User: An exposed tyrosine on a strand stands out at this site on small ribosomal subunit protein uS19. How does my 83-residue minibinder meet it?

Target sequence: MGRSSKKGPYIDPKLKKKIDELNRTGERRVIRTWARDCTIFPEMVGHTIAVHDGRRHVPIYITEQMVGHKLGEFAPTRTYRGHGKDAERTTRRR

Starting binder: GPSAEEFAKSKSGIRLFQLLLGIARGMLSEEIKERYLQTDYIKALGLSEEEIDALAEKYAPELRQPYIPNPKKLIEKIYEEIQ

In silico complex, binder last:
């Protein structure tokens, strides 16, 4: 809990190191991370980051509009809100 | 509803993009795809699963690029089609 700023964005050091490395080499491989609370920073743009949701890693392609948001915002956890199959019954409409 | 430009900047636009991209690249498990489909922002679009699959297939050449040059413009284009 004790970050010096107390309310600043969180940048995961392992993830930042990996992003910096890939940017240096020009590689575009998928990076797996558990750091759902990591703020999306500009150097991530164009990479695919697979964010863990408690069960598996969910691949997220980072776009400019995502900068400043948290990675976890785009990899939903297990959802009990609108428990899936009962809330939506997909039938042929077309 | 929002303009295509507004939609492309919104969380809804970004999340539709992630769903379509994941489908087009074969990167989503059945469970994760279902989670996206059940979200309020996807439901609000009024699209069936079949329509979403069709969009992912139609835009697959763009969505499968290792680097997508202008994701906002692609989201705008997709949104204009579903209006």
């Amino acid at each position: 809990m004790g970050r010096s700023s107390k309310k600043g964005p969180y940048i995961d050091p392992k993830l930042k190191k990996k992003i910096d490395e890939l940017n240096r080499t020009g590689e575009r491989r998928v990076i797996r991370t558990w750091a759902r609370d990591c703020t999306i920073f500009p150097e991530m743009v164009g990479h695919t980051i697979a964010v863990h949701d408690g069960r598996r890693h969910v691949p997220i392609y980072i776009t400019e509009q995502m900068v400043g948001h948290k990675l976890g915002e785009f990899a939903p956890t297990r959802t009990y809100r609108g428990h899936g199959k009962d809330a939506e019954r997909t039938t042929r409409r077309r | 509803g929002p303009s295509a430009e507004e939609f492309a900047k919104s969380k809804s636009g970004i999340r539709l993009f992630q769903l379509l991209l994941g489908i087009a690249r074969g990167m989503l498990s059945e469970e994760i795809k279902e989670r996206y489909l059940q979200t309020d922002y996807i439901k609000a679009l009024g699209l069936s699963e079949e329509e979403i699959d069709a969009l992912a297939e139609k835009y697959a050449p763009e969505l499968r690029q290792p680097y997508i040059p202008n994701p906002k413009k692609l989201i705008e284009k997709i949104y204009e089609e579903i209006q």

Advisor: That tyrosine is the target's Y61, and the binder's F17, Q18, L21 and I68 gather around it. Binder helix 2 also reaches the target's M66, E73 and F74, while helix 3 runs past D53, R55 and the loop around P76. All structures here are computed, and every effect on binding is a model's judgment of the interface, not a measurement.

User: What does Y36F do, in binder helix 3?

Advisor: Computed binding stays about level, so the starting design remains the running best. Y36 donates a hydrogen bond to the backbone of the target's F74, whereas phenylalanine lacks the hydroxyl and only grazes that residue. The bond appears dispensable in this design.

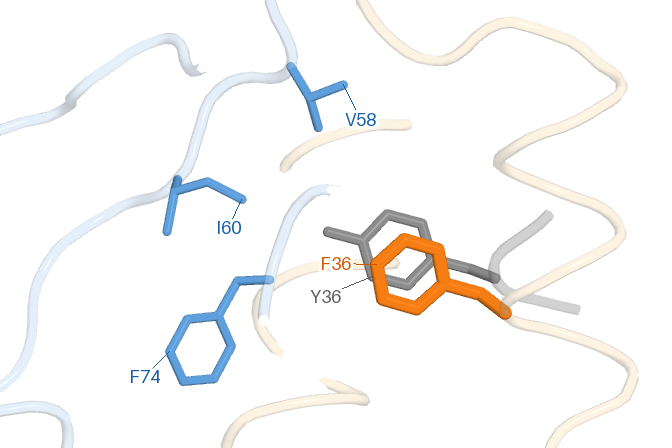
Y36F near the target's V58, I60 and F74, with the old side chain gray, the new one orange and target residues blue. Throughout, dashed lines are the polar contacts of just the one model drawn; the description keeps to bonds found in a majority of the models.

User: And R15E, in helix 2?

Advisor: The modelled interaction gets weaker. R15 hydrogen-bonds to the backbone of the target's E73, and with glutamate the model cannot place the binder reliably. Glutamate cannot donate that bond, and its negative charge may be repelled by E73.

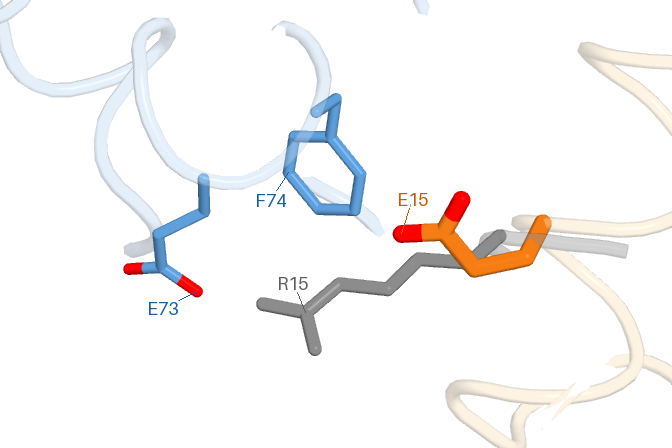
R15E beside the target's E73 and F74.

User: How about Q18W, a turn further along?

Advisor: This design is far less likely to bind, by the model. Q18 lies against the target's I60 and Y61 and hydrogen-bonds to the Y61 backbone. With tryptophan, no dependable arrangement emerges. The bulky indole probably cannot fit where the slim amide meets the strand.

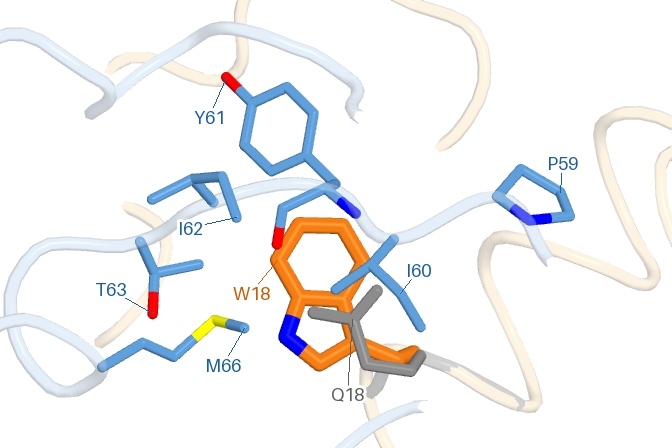
Q18W laid onto the earlier design's pose, with the target's I60, Y61 and M66 among the residues drawn.

User: What about a smaller residue there, Q18V?

Advisor: Computed binding drops sharply, and the binder's placement is again uncertain. Valine is short and has no polar group to reach the target's Y61 backbone, so excess bulk is unlikely to be the only way to upset this position.

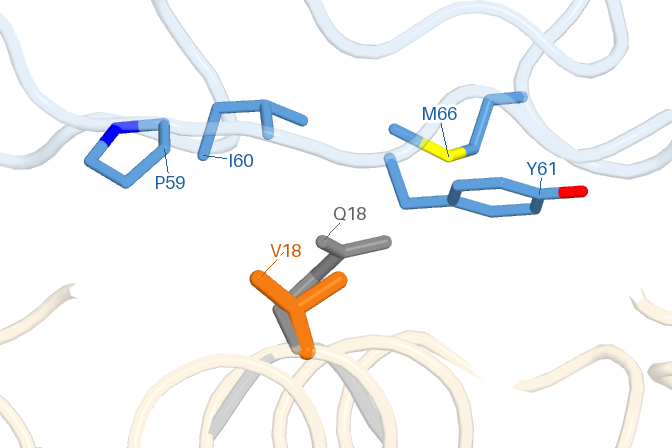
Q18V laid onto the earlier design's pose, near the target's P59, I60, Y61 and M66.

User: What happens next door with F17Y?

Advisor: It scores far below the running best. F17 rests against the target's Y61 and T63, and the tyrosine version has no well-defined docking. The only addition is a hydroxyl, which may be crowded or buried without a partner, though there are no trustworthy contacts to confirm that.

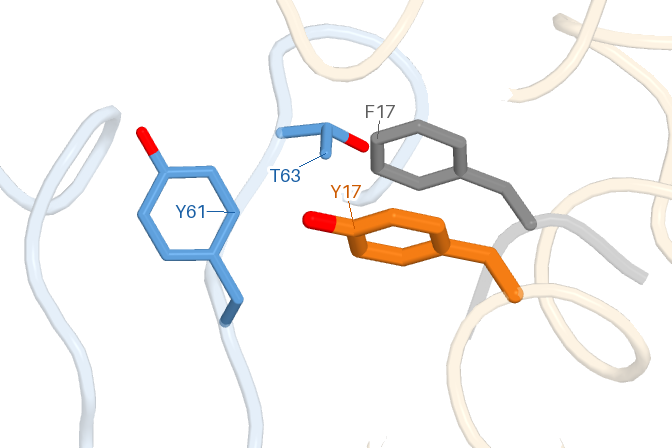
F17Y beside the target's Y61 and T63.

User: Back at position 15, what does R15F do?

Advisor: Computed binding goes up by a large margin, making this the running best. The arginine's hydrogen bond gives way to a ring lying against the target's E73, F74 and P76. The binder's K11 also gains contact with F74, and its T39 with P76. I infer that this patch rewards nonpolar cover more than a polar link to its backbone.

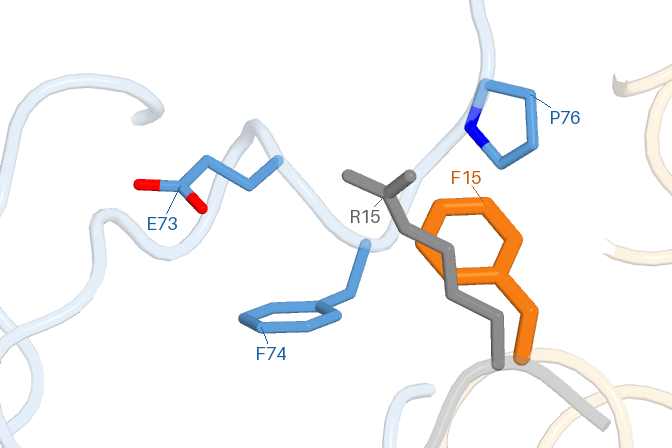
R15F with the target's E73, F74 and P76.

User: Keeping that design as the base, what about a larger ring, F15W?

Advisor: The modelled interaction gets much weaker. Tryptophan still touches the target's F74 and P76 but leaves E73. In binder helix 3, I32 loses the target's R56, R35 loses T77, and Y36 loses its bond to F74. The larger ring may be nudging that helix out of place.

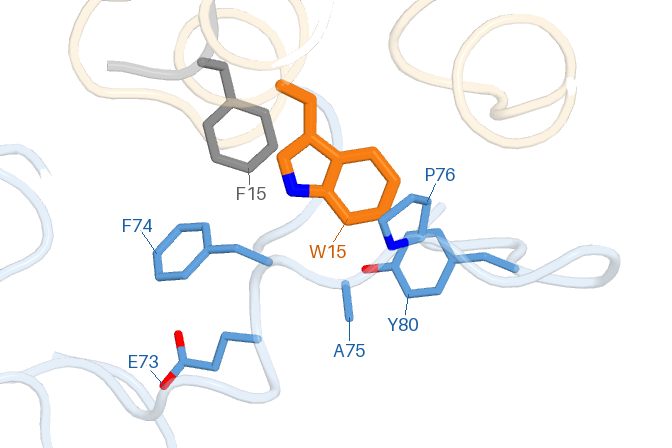
F15W among the target's E73, F74, A75, P76 and Y80.

User: And the polar option, F15Q?

Advisor: That change is expected to hurt a great deal. Glutamine only brushes the target's E73 and F74 and gives up P76. Taken together, the variants suggest that position 15 needs a nonpolar face of about phenylalanine's size, so F15 stays.

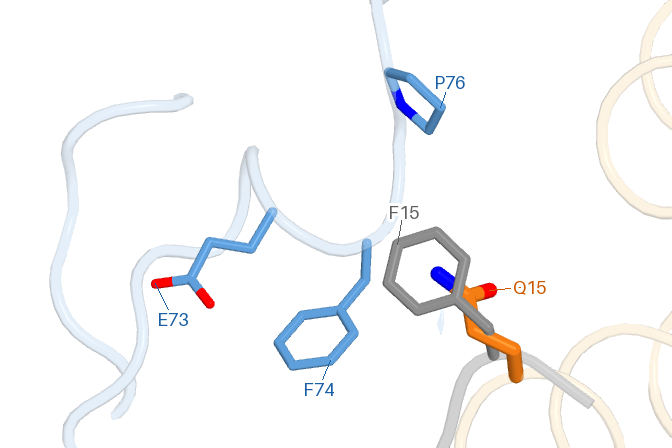
F15Q near the target's E73, F74 and P76.

User: How does R35Y fare, in helix 3?

Advisor: It scores below the running best. R35 forms a salt bridge with the target's D53, hydrogen-bonds to the P76 backbone and lies along P76, T77 and R78. Tyrosine keeps only the contact with P76, and the binder's F15 slips off E73 and P76. The arginine's polar links seem worth having, even with the target's positive R55 and R78 close by.

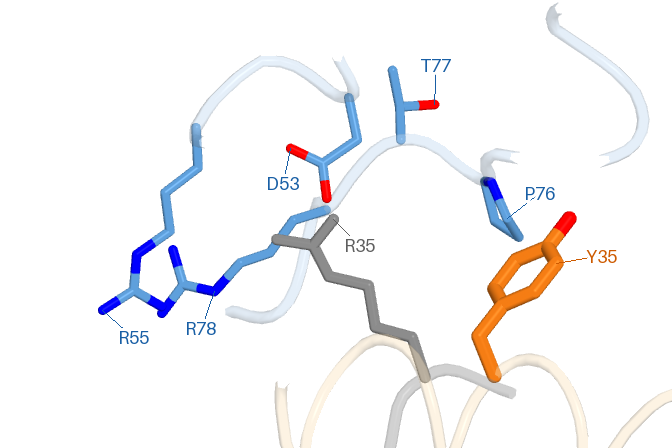
R35Y with the target's D53, R55, P76, T77 and R78.

User: What if a side chain goes altogether, as in F17G?

Advisor: Computed binding falls steeply, and the model finds no convincing placement. Glycine removes the ring that covers the target's Y61 and T63, and it may also loosen helix 2. Along with F17Y, this points to a close fit for phenylalanine.

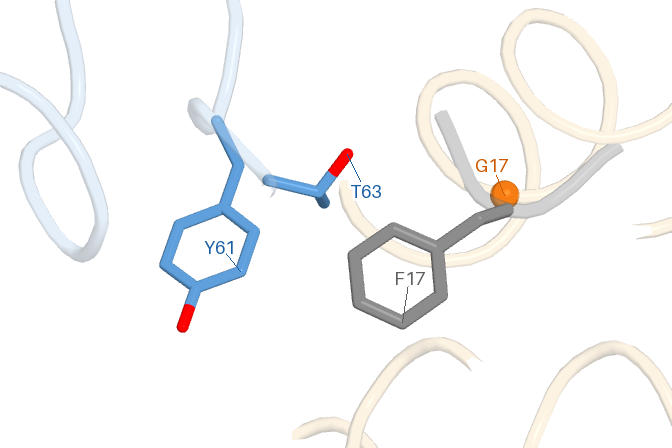
F17G beside the target's Y61 and T63.

User: What does Q18V do now that F15 is present?

Advisor: The design is again far less likely to bind, by the model, and its position on the target is unresolved. The ring at 15 apparently cannot make up for losing glutamine's fit against the target's I60 and its bond to Y61.

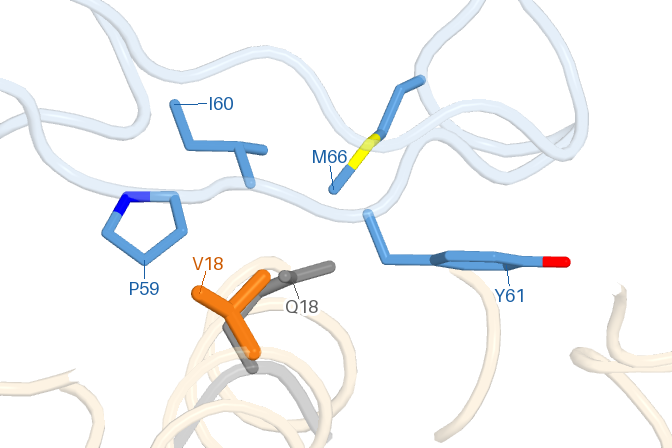
Q18V near the target's P59, I60, Y61 and M66.

User: And Q38N, in helix 3?

Advisor: The modelled interaction is essentially unchanged, and the running best keeps Q38. Glutamine only skims the target's Y80, and the shorter asparagine makes no lasting contact, so there seems little to lose.

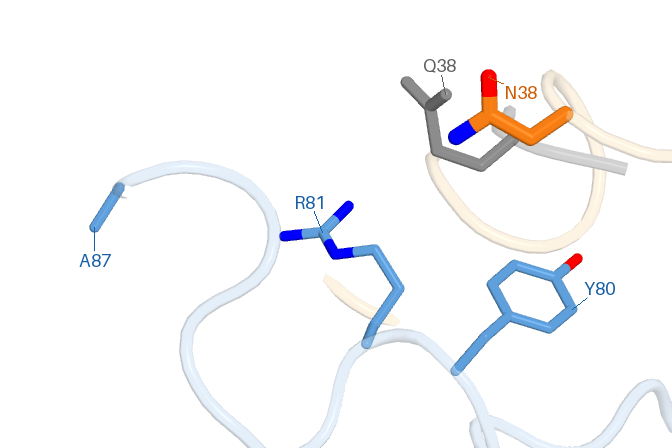
Q38N with the target's Y80, R81 and A87.

User: What about Q18Y?

Advisor: It scores far below the running best, with no reliable docking. Tyrosine can donate a hydrogen bond, but from the end of a long, rigid ring. The target's Y61 backbone probably needs a donor with glutamine's reach and flexibility.

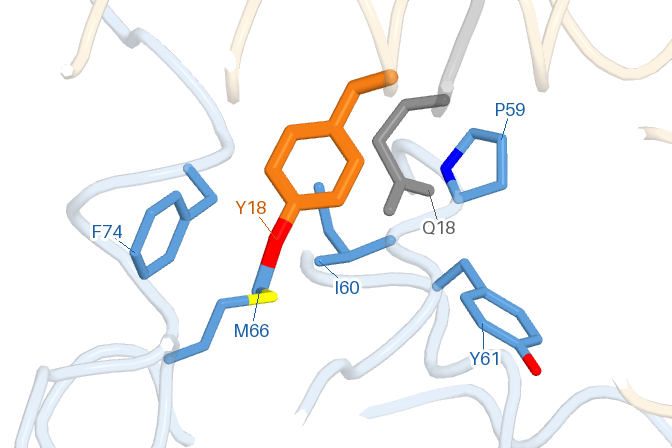
Q18Y among the target's P59, I60, Y61, M66 and F74.

User: Moving to a binder loop, what does I68M do?

Advisor: Computed binding goes down a long way. Like isoleucine, methionine touches the target's Y61 and keeps a backbone hydrogen bond to it, so the local contacts don't explain the drop. Further off, the binder's F15 loses E73 and P76 and its T39 loses P76, while R35 gains a bond to the T77 backbone. The binder may be seated slightly differently.

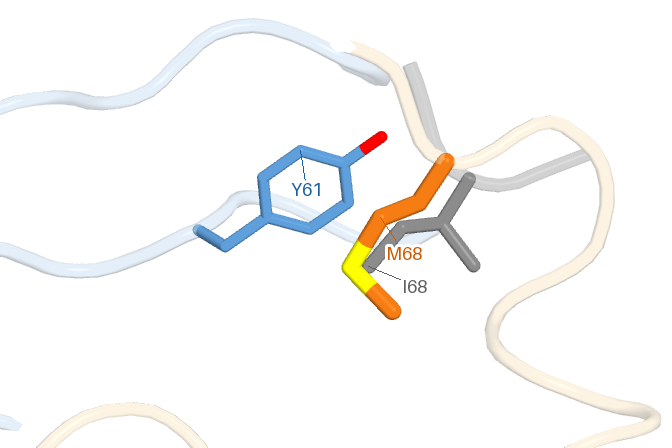
I68M beside the target's Y61.

User: How about I14H, in helix 2?

Advisor: This change is expected to hurt. I14 nestles against the target's Q65, M66 and F74, while histidine holds on to F74 alone. Nearby contacts reshuffle, and the binder's R35 loses its bond to P76. A flat, polar ring probably fills this largely nonpolar spot less well than isoleucine.

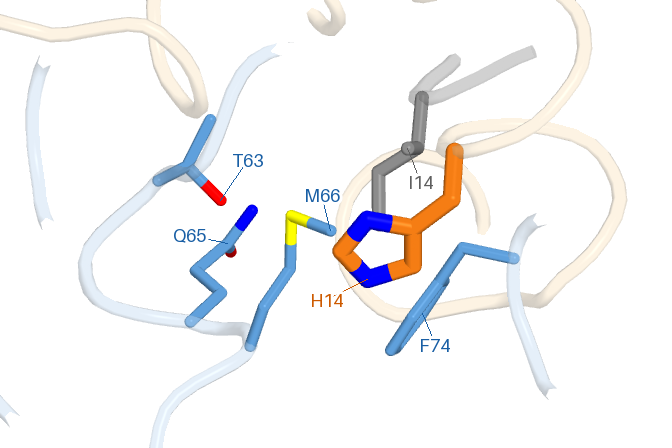
I14H with the target's T63, Q65, M66 and F74.

User: And L21F, further along that helix?

Advisor: The modelled interaction gets stronger, and this design becomes the running best, carrying F15 and F21. Leucine touches the target's Y61, while phenylalanine reaches both Y61 and T48. The binder also shifts, with F15 leaving the target's E73 and T39 leaving P76, so the gain could come from the wider contact, the new seating or both.

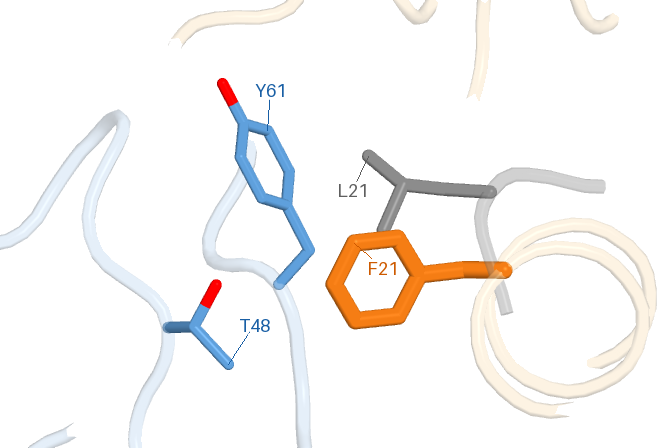
L21F beside the target's T48 and Y61.

User: What does Q38N do on this base?

Advisor: Computed binding holds about steady, and the change is not carried forward. Q38 now grazes the target's R81, and asparagine again has no steady partner. The binder's T39 regains P76, to no evident benefit.

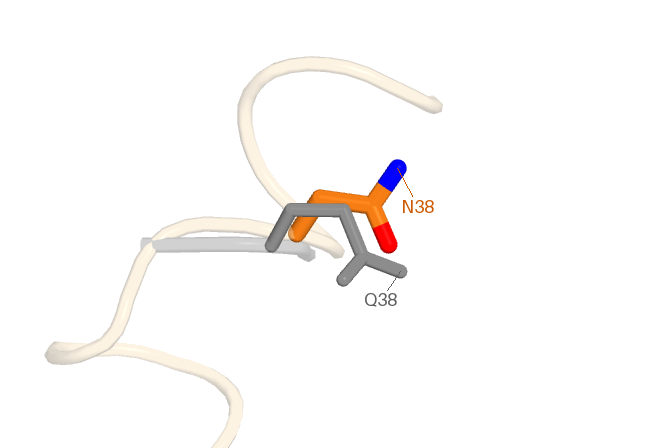
Q38N, with no target residue close enough to be drawn.

User: What about trimming position 21 with F21V?

Advisor: It scores about the same as the running best, which keeps F21. Valine gives up the target's T48 and hardly reaches Y61, but the binder's R25 gains a hydrogen bond to T48, which may compensate. So a ring is not essential here, and reaching T48 by either route may be what counts.

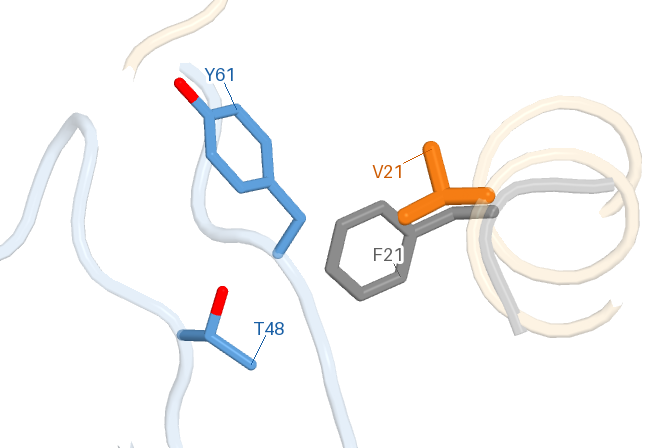
F21V beside the target's T48 and Y61.

User: And I68L, in the loop?

Advisor: The design is less likely to bind, by the model. Leucine still touches the target's Y61, but the backbone hydrogen bond disappears. Methionine keeps that bond and also fares poorly, so the bond cannot be the whole story. Both lack isoleucine's branch next to the backbone, which may help shape the loop.

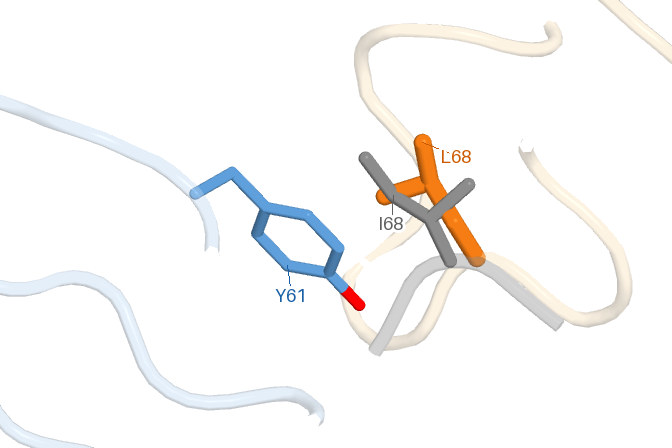
I68L beside the target's Y61.

User: Which design comes out best overall?

Advisor: The one with R15F and L21F, which scores far above the start and has a confidently predicted interface.

Its sequence: GPSAEEFAKSKSGIFLFQLLFGIARGMLSEEIKERYLQTDYIKALGLSEEEIDALAEKYAPELRQPYIPNPKKLIEKIYEEIQ

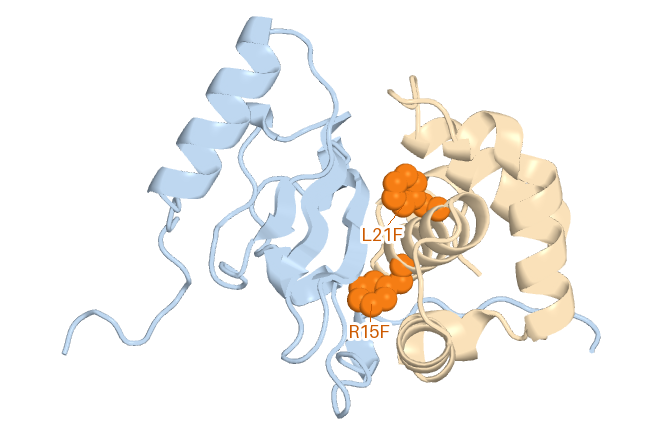
The whole final complex, with the target pale blue, the binder pale orange and the side chains that differ from the start as orange spheres.

User: So what does this target want from a binder?

Advisor: The predictions favor a close fit around the target's Y61: phenylalanine at binder position 17, glutamine at 18 to bond with the strand's backbone, and isoleucine at 68. Over the target's M66, F74 and P76, they favor nonpolar side chains, with isoleucine at 14 and phenylalanine at 15. Arginine at 35 suits the target's D53 and the P76 backbone.

Position 21 is more forgiving, since phenylalanine scores above leucine and valine roughly matches it. The hydroxyl at 36 and the length of the amide at 38 seem to matter little. The final model also places binder helix 4 and nearby residues against the target's tail, from R81 to R92, but no change tests those contacts.

The predictions argue against charged, polar or oversized side chains at 15, histidine at 14, tyrosine or glycine at 17, aromatics or valine at 18, and tyrosine at 35. At 68, even leucine and methionine are expected to weaken binding.